Biochemist: The target is the hydrogenase maturation factor HypA: MHEFSIASQIISIALAEAKRRYAKRVLEIKIRIGKFSFINPDQLKFSLEAIASMEPSLNGVVFSVSEEDAVAKCIECNYQWIVECKDNPLYHYSPPIVRCPRCNNISKLVKGRDCVIEGICIEV

The starting binder is a nanobody, numbered sequentially along its chain: QVQLQESGGGLVQAGGSLRLSCAASGSTSSPAITGWYRQAPGKQRELVAVIGDGGTNYADSVKGRFTISRDNAKNTVYLQMDSLRPEDTAVYYCNALLDLYSGEVYWGQGTQVTVSS

Folding the sequences together gives this model.
Amino acid sequence: MHEFSIASQIISIALAEAKRRYAKRVLEIKIRIGKFSFINPDQLKFSLEAIASMEPSLNGVVFSVSEEDAVAKCIECNYQWIVECKDNPLYHYSPPIVRCPRCNNISKLVKGRDCVIEGICIEV
Amino acid sequence: QVQLQESGGGLVQAGGSLRLSCAASGSTSSPAITGWYRQAPGKQRELVAVIGDGGTNYADSVKGRFTISRDNAKNTVYLQMDSLRPEDTAVYYCNALLDLYSGEVYWGQGTQVTVSS
């Protein structure tokens, strides 16, 4: 569910941007996936390619998918660190609690939960 | 509002065949893209096949065994599943992307397919 819906939104944004810029076609869409977004990159890429194949202005488009490390920040002491993401099936239903390694207070993810379009390359 | 209803699931022996149907109802025209997904117990939903005016696409795991087709007069999309294997056991969902520019996706409720060895 998530990958196809996300892919549909990415394609929608790319087409709207290409139309606004009077592009002849879209050459590349760059996507960054946070490690704690729980998006399967292979499923997302397959969904993107399947949807794009239905649109002539996206013929030949390249999808560049990269992963972003998860970064937490302690709300008490402001310490920041990279959170290691283990492949645990329970994380897909109940994200792990992140505790500060310095003060053991509950912390907040500031990076690595999102899927974002980094850029869209077009031919004008 | 668009509603999707899957049918045709059931229990089948390995090597057998099933045909799933995804009927769309509502006040809109035919979707730009209709797809089939499946979800096995404890696994993430995975894309199986899609169909639109630009053609069809299949996951590698089903290529050559599954065929997606559509009947626009009936606003129905079919998934013909041949040479079924126990690993094809899952709840099968159809979805519809009505318009590429809107990005809006609708999902059916699913139909169970069980392939016994």
């Amino acid at each position: 569910m998530h990958e196809f819906s996300i892919a549909s939104q990415i394609i929608s944004i790319a087409l709207a941007e290409a139309k606004r810029r009077y592009a002849k076609r879209v050459l590349e869409i760059k996507i960054r996936i946070g490690k704690f977004s729980f998006i399967n990159p292979d499923q997302l890429k397959f969904s993107l390619e399947a949807i794009a194949s239905m649109e002539p202005s996206l013929n030949g488009v390249v999808f560049s998918v990269s992963e972003e490390d998860a970064v937490a920040k302690c709300i008490e002491c402001n310490y920041q660190w990279i959170v290691e993401c283990k492949d645990n099936p329970l994380y897909h239903y109940s994200p792990p609690i992140v505790r500060c390694p310095r003060c053991n207070n509950i912390s907040k993810l500031v990076k690595g939960r999102d899927c974002v379009i980094e850029g869209i390359c077009i031919e004008v | 509002q668009v509603q999707l209803q899957e049918s045709g699931g059931g229990l089948v022996q390995a090597g057998g065949s099933l045909r799933l149907s995804c009927a769309a109802s509502g006040s809109t025209s035919s979707p730009a893209i209709t797809g089939w997904y499946r979800q096995a117990p404890g696994k993430q939903r995975e894309l199986v096949a899609v169909i639109g005016d630009g053609g069809t696409n299949y996951a590698d795991s089903v290529k050559g065994r599954f065929t997606i087709s559509r009947d626009n007069a009936k606003n129905t999309v079919y998934l013909q599943m041949d040479s079924l294997r126990p690993e094809d056991t899952a709840v099968y969902y159809c979805n519809a992307l009505l318009d590429l520019y809107s990005g809006e996706v609708y999902w059916g409720q699913g139909t169970q397919v069980t392939v016994s060895s």

Where do they meet?

Structural biologist: On a mostly helical face of HypA. All structures and binding effects here come from computation, not measurement. The binder's framework and CDR2 cover target F46, S47 and A50, while CDR1 meets target I51 and M54. CDR3 reaches target F4, S8, S12 and L15.

Biochemist: We begin with Y58L/G103R. Binder Y58 in CDR2 grazes target F46, and G103 in CDR3 grazes target S8, Q9 and S12. Does the pair damage the interface?

Structural biologist: Yes, predicted binding suffers, so the start remains the incumbent. L58 still only brushes target F46. R103 rests against target Q9, while binder L97 loses target I51. A long side chain replacing glycine may displace CDR3, but the two changes are not tested separately.

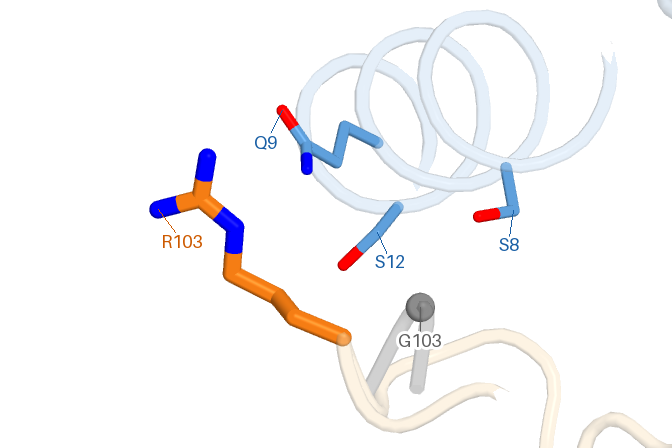
G103R beside target S8, Q9 and S12, with the old side chain gray, the new one orange and target residues blue. Only one of the repeated predictions is pictured each time, with dashes for its possible hydrogen bonds; a bond that most other predictions lack is treated as absent in the text.

Biochemist: In CDR3, Y101 lies against target L15 and makes a backbone hydrogen bond to target S12. Is Y101R predicted to strengthen or weaken binding?

Structural biologist: Neither; predicted binding stays about the same, and the incumbent stands. Arginine preserves both contacts and adds a salt bridge to target E55. The cost of taking water from those charges may cancel the gain.

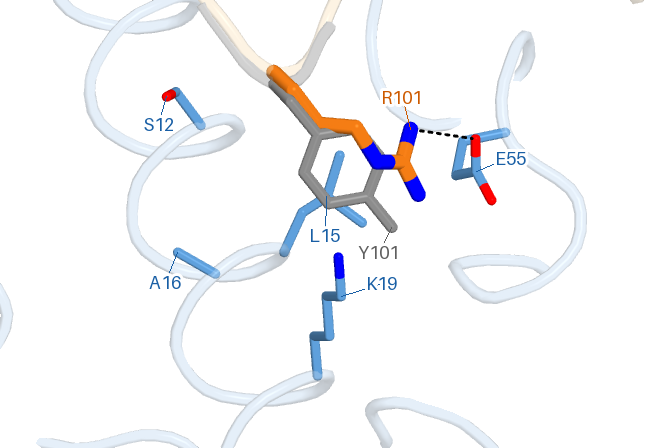
Y101R with target S12, L15 and E55.

Biochemist: L97, also in CDR3, nestles against target S8 and I51. What consequence does L97Y have?

Structural biologist: Computed binding becomes far weaker. No reliable binding arrangement emerges, perhaps because the ring is too large for leucine's space.

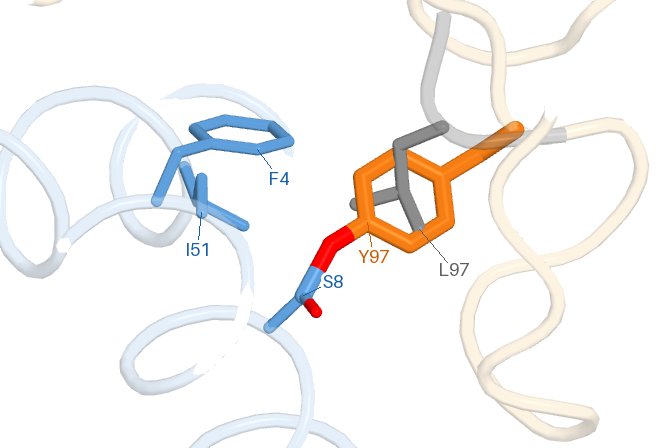
L97Y with target F4, S8 and I51.

Biochemist: G103L replaces the glycine skimming target S8, Q9 and S12. Does the binder hold on more or less avidly?

Structural biologist: Much less avidly, the prediction suggests. The binder cannot be placed with confidence. Possibly the loop runs too close to the target helix to accept leucine.

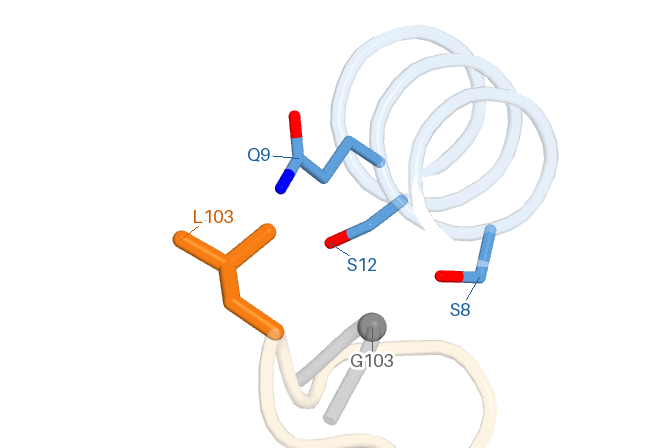
G103L with target S8, Q9 and S12.

Biochemist: I51A/G103F changes that same glycine along with the binder's own I51, a CDR2 residue in faint contact with target M54. How does it rank against the incumbent?

Structural biologist: Far below it in predicted binding, with no dependable placement. Crowding at binder position 103 would fit the earlier rounds, though this pair alone cannot establish it.

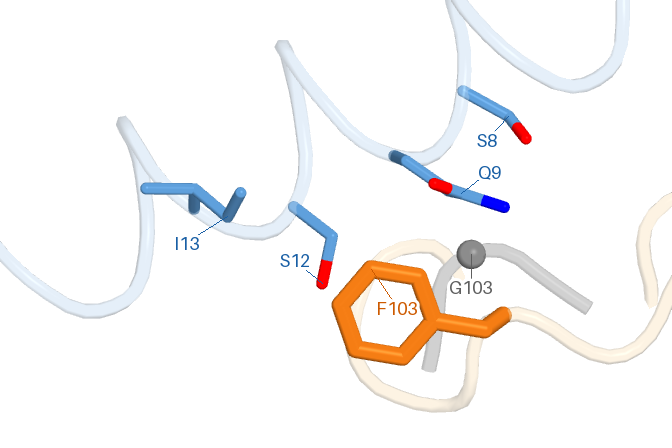
G103F with target S8, Q9, S12 and I13.

Biochemist: L97S puts a small polar residue where leucine meets target S8 and I51. Does it render the binder less effective?

Structural biologist: Yes, less effective, as modelled. The binder sits differently, with S97 hydrogen-bonding to target N88. Leucine's nonpolar bulk probably helps hold the original arrangement.

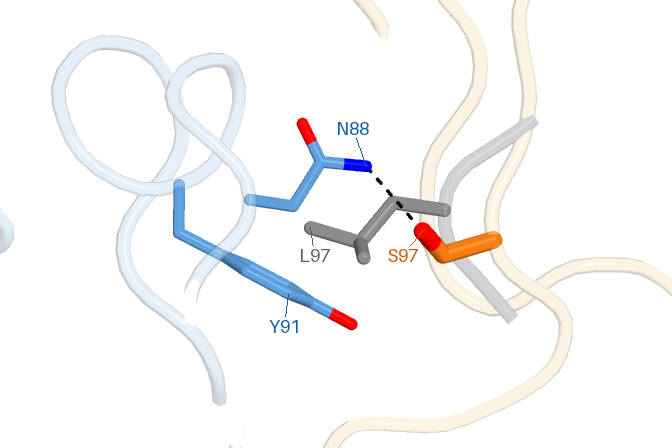
L97S with target N88 and Y91, the old binder superimposed on the new pose.

Biochemist: I33 in CDR1 leans on target I51 and M54. Can you tell me whether I33V damages the interface?

Structural biologist: It is predicted to benefit binding, and the variant becomes the incumbent. Valine keeps target M54 but gives up target I51. In the binder's framework, L47 gains target F4 and S47, and Q44 hydrogen-bonds to target N40. Removing one carbon may let that face settle closer.

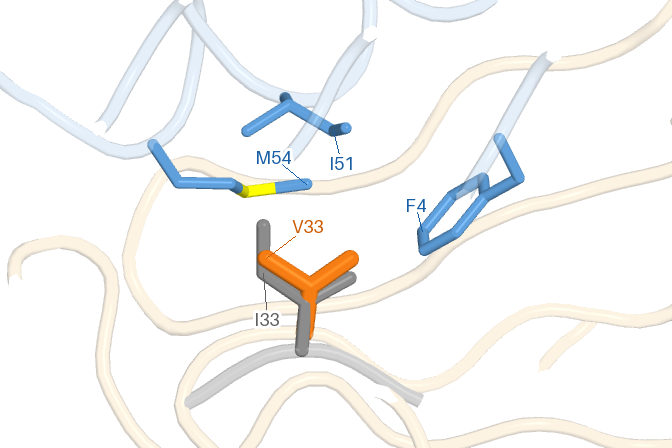
I33V with target F4, I51 and M54.

Biochemist: G54 in CDR2 scarcely reaches target S53 and M54. Does G54D strengthen or weaken binding?

Structural biologist: It is predicted to weaken it greatly, leaving no trustworthy complex. The short, acidic side chain may be repelled by nearby target E55 and backbone oxygens.

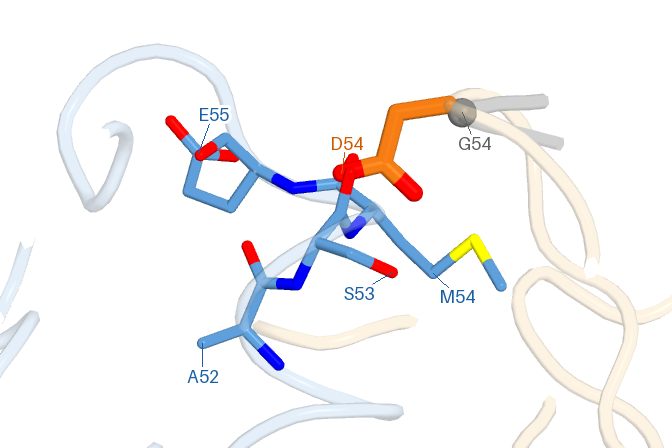
G54D, overlaid on the earlier design's pose, with target S53, M54 and E55.

Biochemist: Binder V33 rests on target M54, and V105 in CDR3 on target F4. What does V33F/V105T do to binding?

Structural biologist: Modelled binding becomes much weaker. F33 touches target F4, I51 and M54, while T105 moves to target S5. Binder L47 and N95 lose target F4, and L97 loses target I51. The ring may crowd its neighbours, or polar threonine may suit F4 poorly.

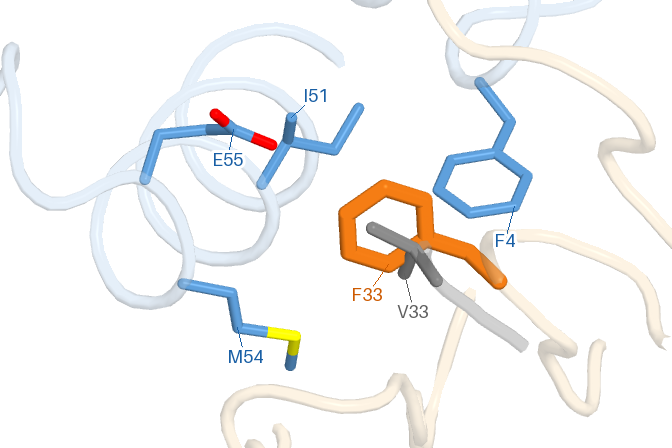
V33F with target F4, I51 and M54.

Biochemist: Binder I51 only grazes target M54. After I51L, is binding more or less avid?

Structural biologist: Apparently neither; computed binding looks unchanged, so isoleucine stays. Leucine makes the same marginal contact, suggesting that this side chain contributes little.

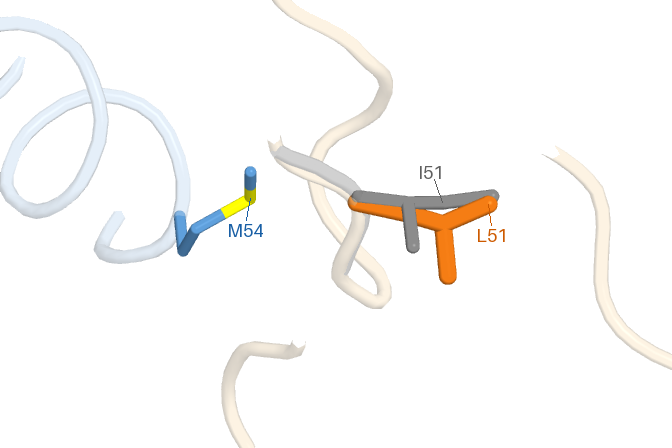
I51L with target M54.

Biochemist: In the incumbent, L97 touches target F4, S8 and I51. Where should L97R rank?

Structural biologist: Far below the incumbent in the predictions, without a credible bound position. Burying a charge in this largely nonpolar patch is probably costly. With tyrosine and serine also losing, both size and hydrophobicity seem to matter.

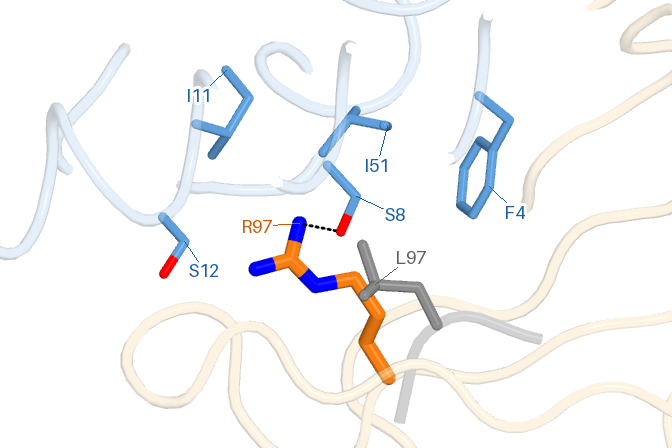
L97R with target F4, S8 and I51.

Biochemist: I51A alone trims the binder side chain that brushes target M54. Is the binder less effective?

Structural biologist: No, it is expected to be equally effective, and the incumbent stays. Alanine still grazes that methionine. This points to G103F as the trouble in the earlier pair, although that round predates I33V.

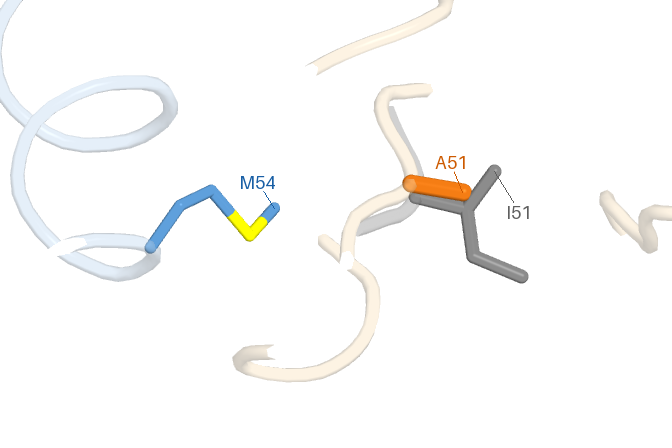
I51A with target M54.

Biochemist: D53 in CDR2 also has only glancing contact with target M54. Does D53H harm the interface?

Structural biologist: No, predicted binding holds, but the change is not kept. Histidine hardly reaches the target either, which may explain the indifference.

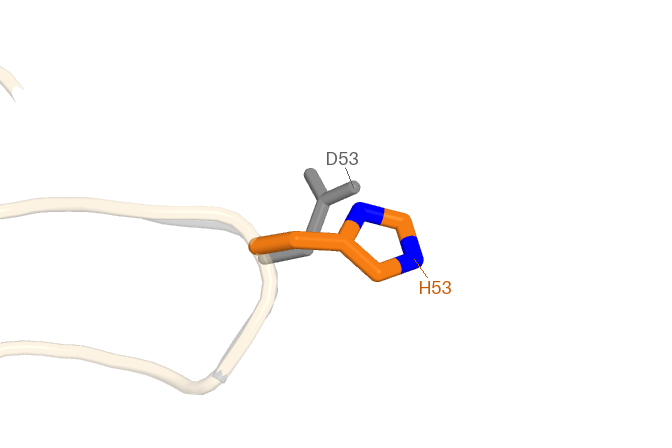
D53H, with no target residue near enough to draw.

Biochemist: Both G54R/A59W changes fall in CDR2, where G54 skims target S53 and M54, and A59 sits against target F46. Do they strengthen or weaken binding?

Structural biologist: They are predicted to strengthen it, and both join I33V in the incumbent. R54 hydrogen-bonds to the backbone of target S53 and lies along target M54 and P56. W59 covers target D42 and F46. Arginine can donate hydrogen bonds where aspartate cannot, and tryptophan offers a broad packing surface. Either or both could account for the gain.

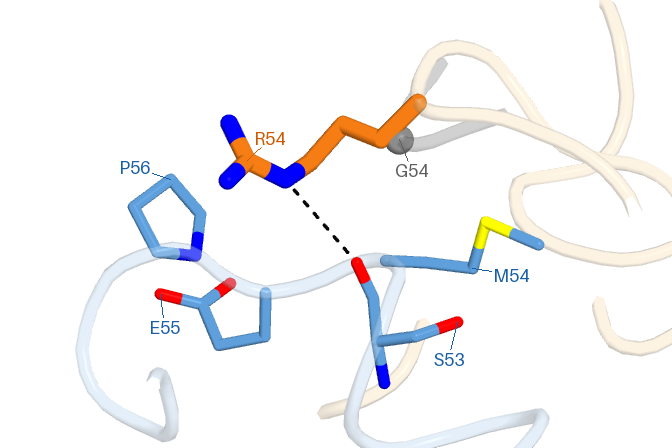
G54R with target S53, M54, E55 and P56.

Biochemist: S30 in CDR1 has no lasting target contact. N57 in CDR2 touches target F46 and A50 and hydrogen-bonds to target S53. What follows from S30I/N57Y?

Structural biologist: Computed binding is essentially unchanged, so neither is kept. I30 finds no steady partner. Y57 retains asparagine's contacts and adds target M54, but losses elsewhere, including binder L100 against target E55, may offset that.

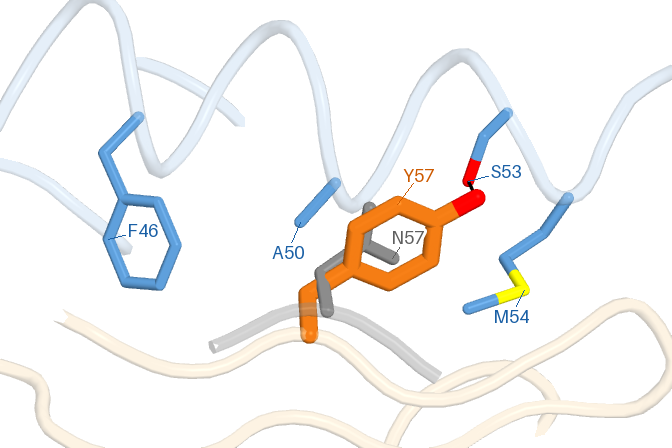
N57Y with target F46, A50, S53 and M54.

Biochemist: R54H/N95Y replaces the arginine engaging target S53, M54 and P56, and a CDR3 asparagine resting on target F4. More or less avid binding?

Structural biologist: Less avid, by prediction, so the incumbent stays. H54 still contacts target M54 and P56, but its hydrogen bond shifts to the M54 backbone. Y95 keeps target F4, while binder L47 loses it. Histidine's shorter reach or tyrosine's bulk could be responsible.

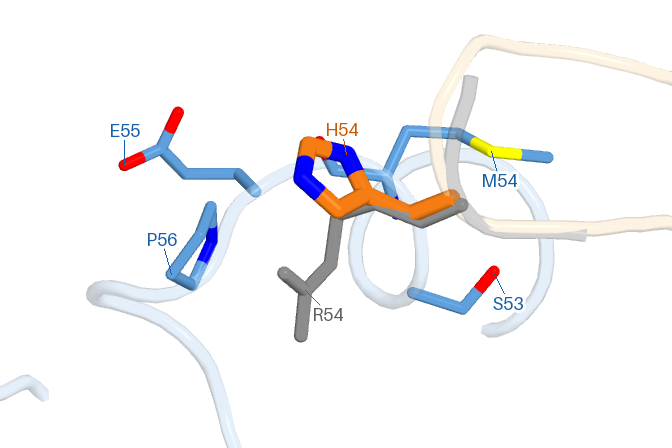
R54H with target S53, M54, E55 and P56.

Biochemist: Which design comes out best overall?

Structural biologist: I33V/G54R/A59W, predicted to bind far better than the start, with moderate confidence in its interface. Its sequence is: QVQLQESGGGLVQAGGSLRLSCAASGSTSSPAVTGWYRQAPGKQRELVAVIGDRGTNYWDSVKGRFTISRDNAKNTVYLQMDSLRPEDTAVYYCNALLDLYSGEVYWGQGTQVTVSS

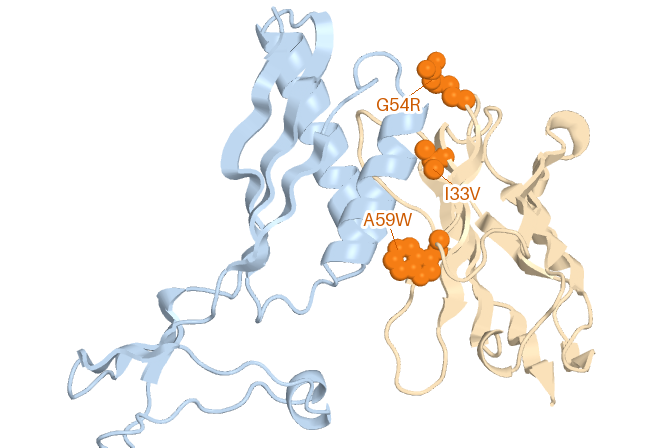
The whole final complex, with the target pale blue, the binder pale orange and the I33V/G54R/A59W side chains as orange spheres.

Biochemist: So what does this target want from a binder?

Structural biologist: The predictions favor closely fitted, mostly nonpolar packing around target F4, supplied by binder V33, Y37, L47, N95, L97 and V105. Among the residues tried, they prefer valine at 33, leucine at 97 and glycine at 103. Binder L100 and Y101 cover target L15, and arginine serves about equally well at 101.

In CDR2, they favor arginine at 54 together with tryptophan at 59: a long hydrogen-bond donor beside the target's S53 backbone and a broad aromatic against its F46. Binder positions 30, 51, 53 and 57 tolerate the changes tried without benefit.

They argue against bulk at binder position 103, aspartate at 54, and small polar, charged or aromatic replacements at 97. New rings at 33 or 95 are suspect too, though that evidence comes only from paired changes.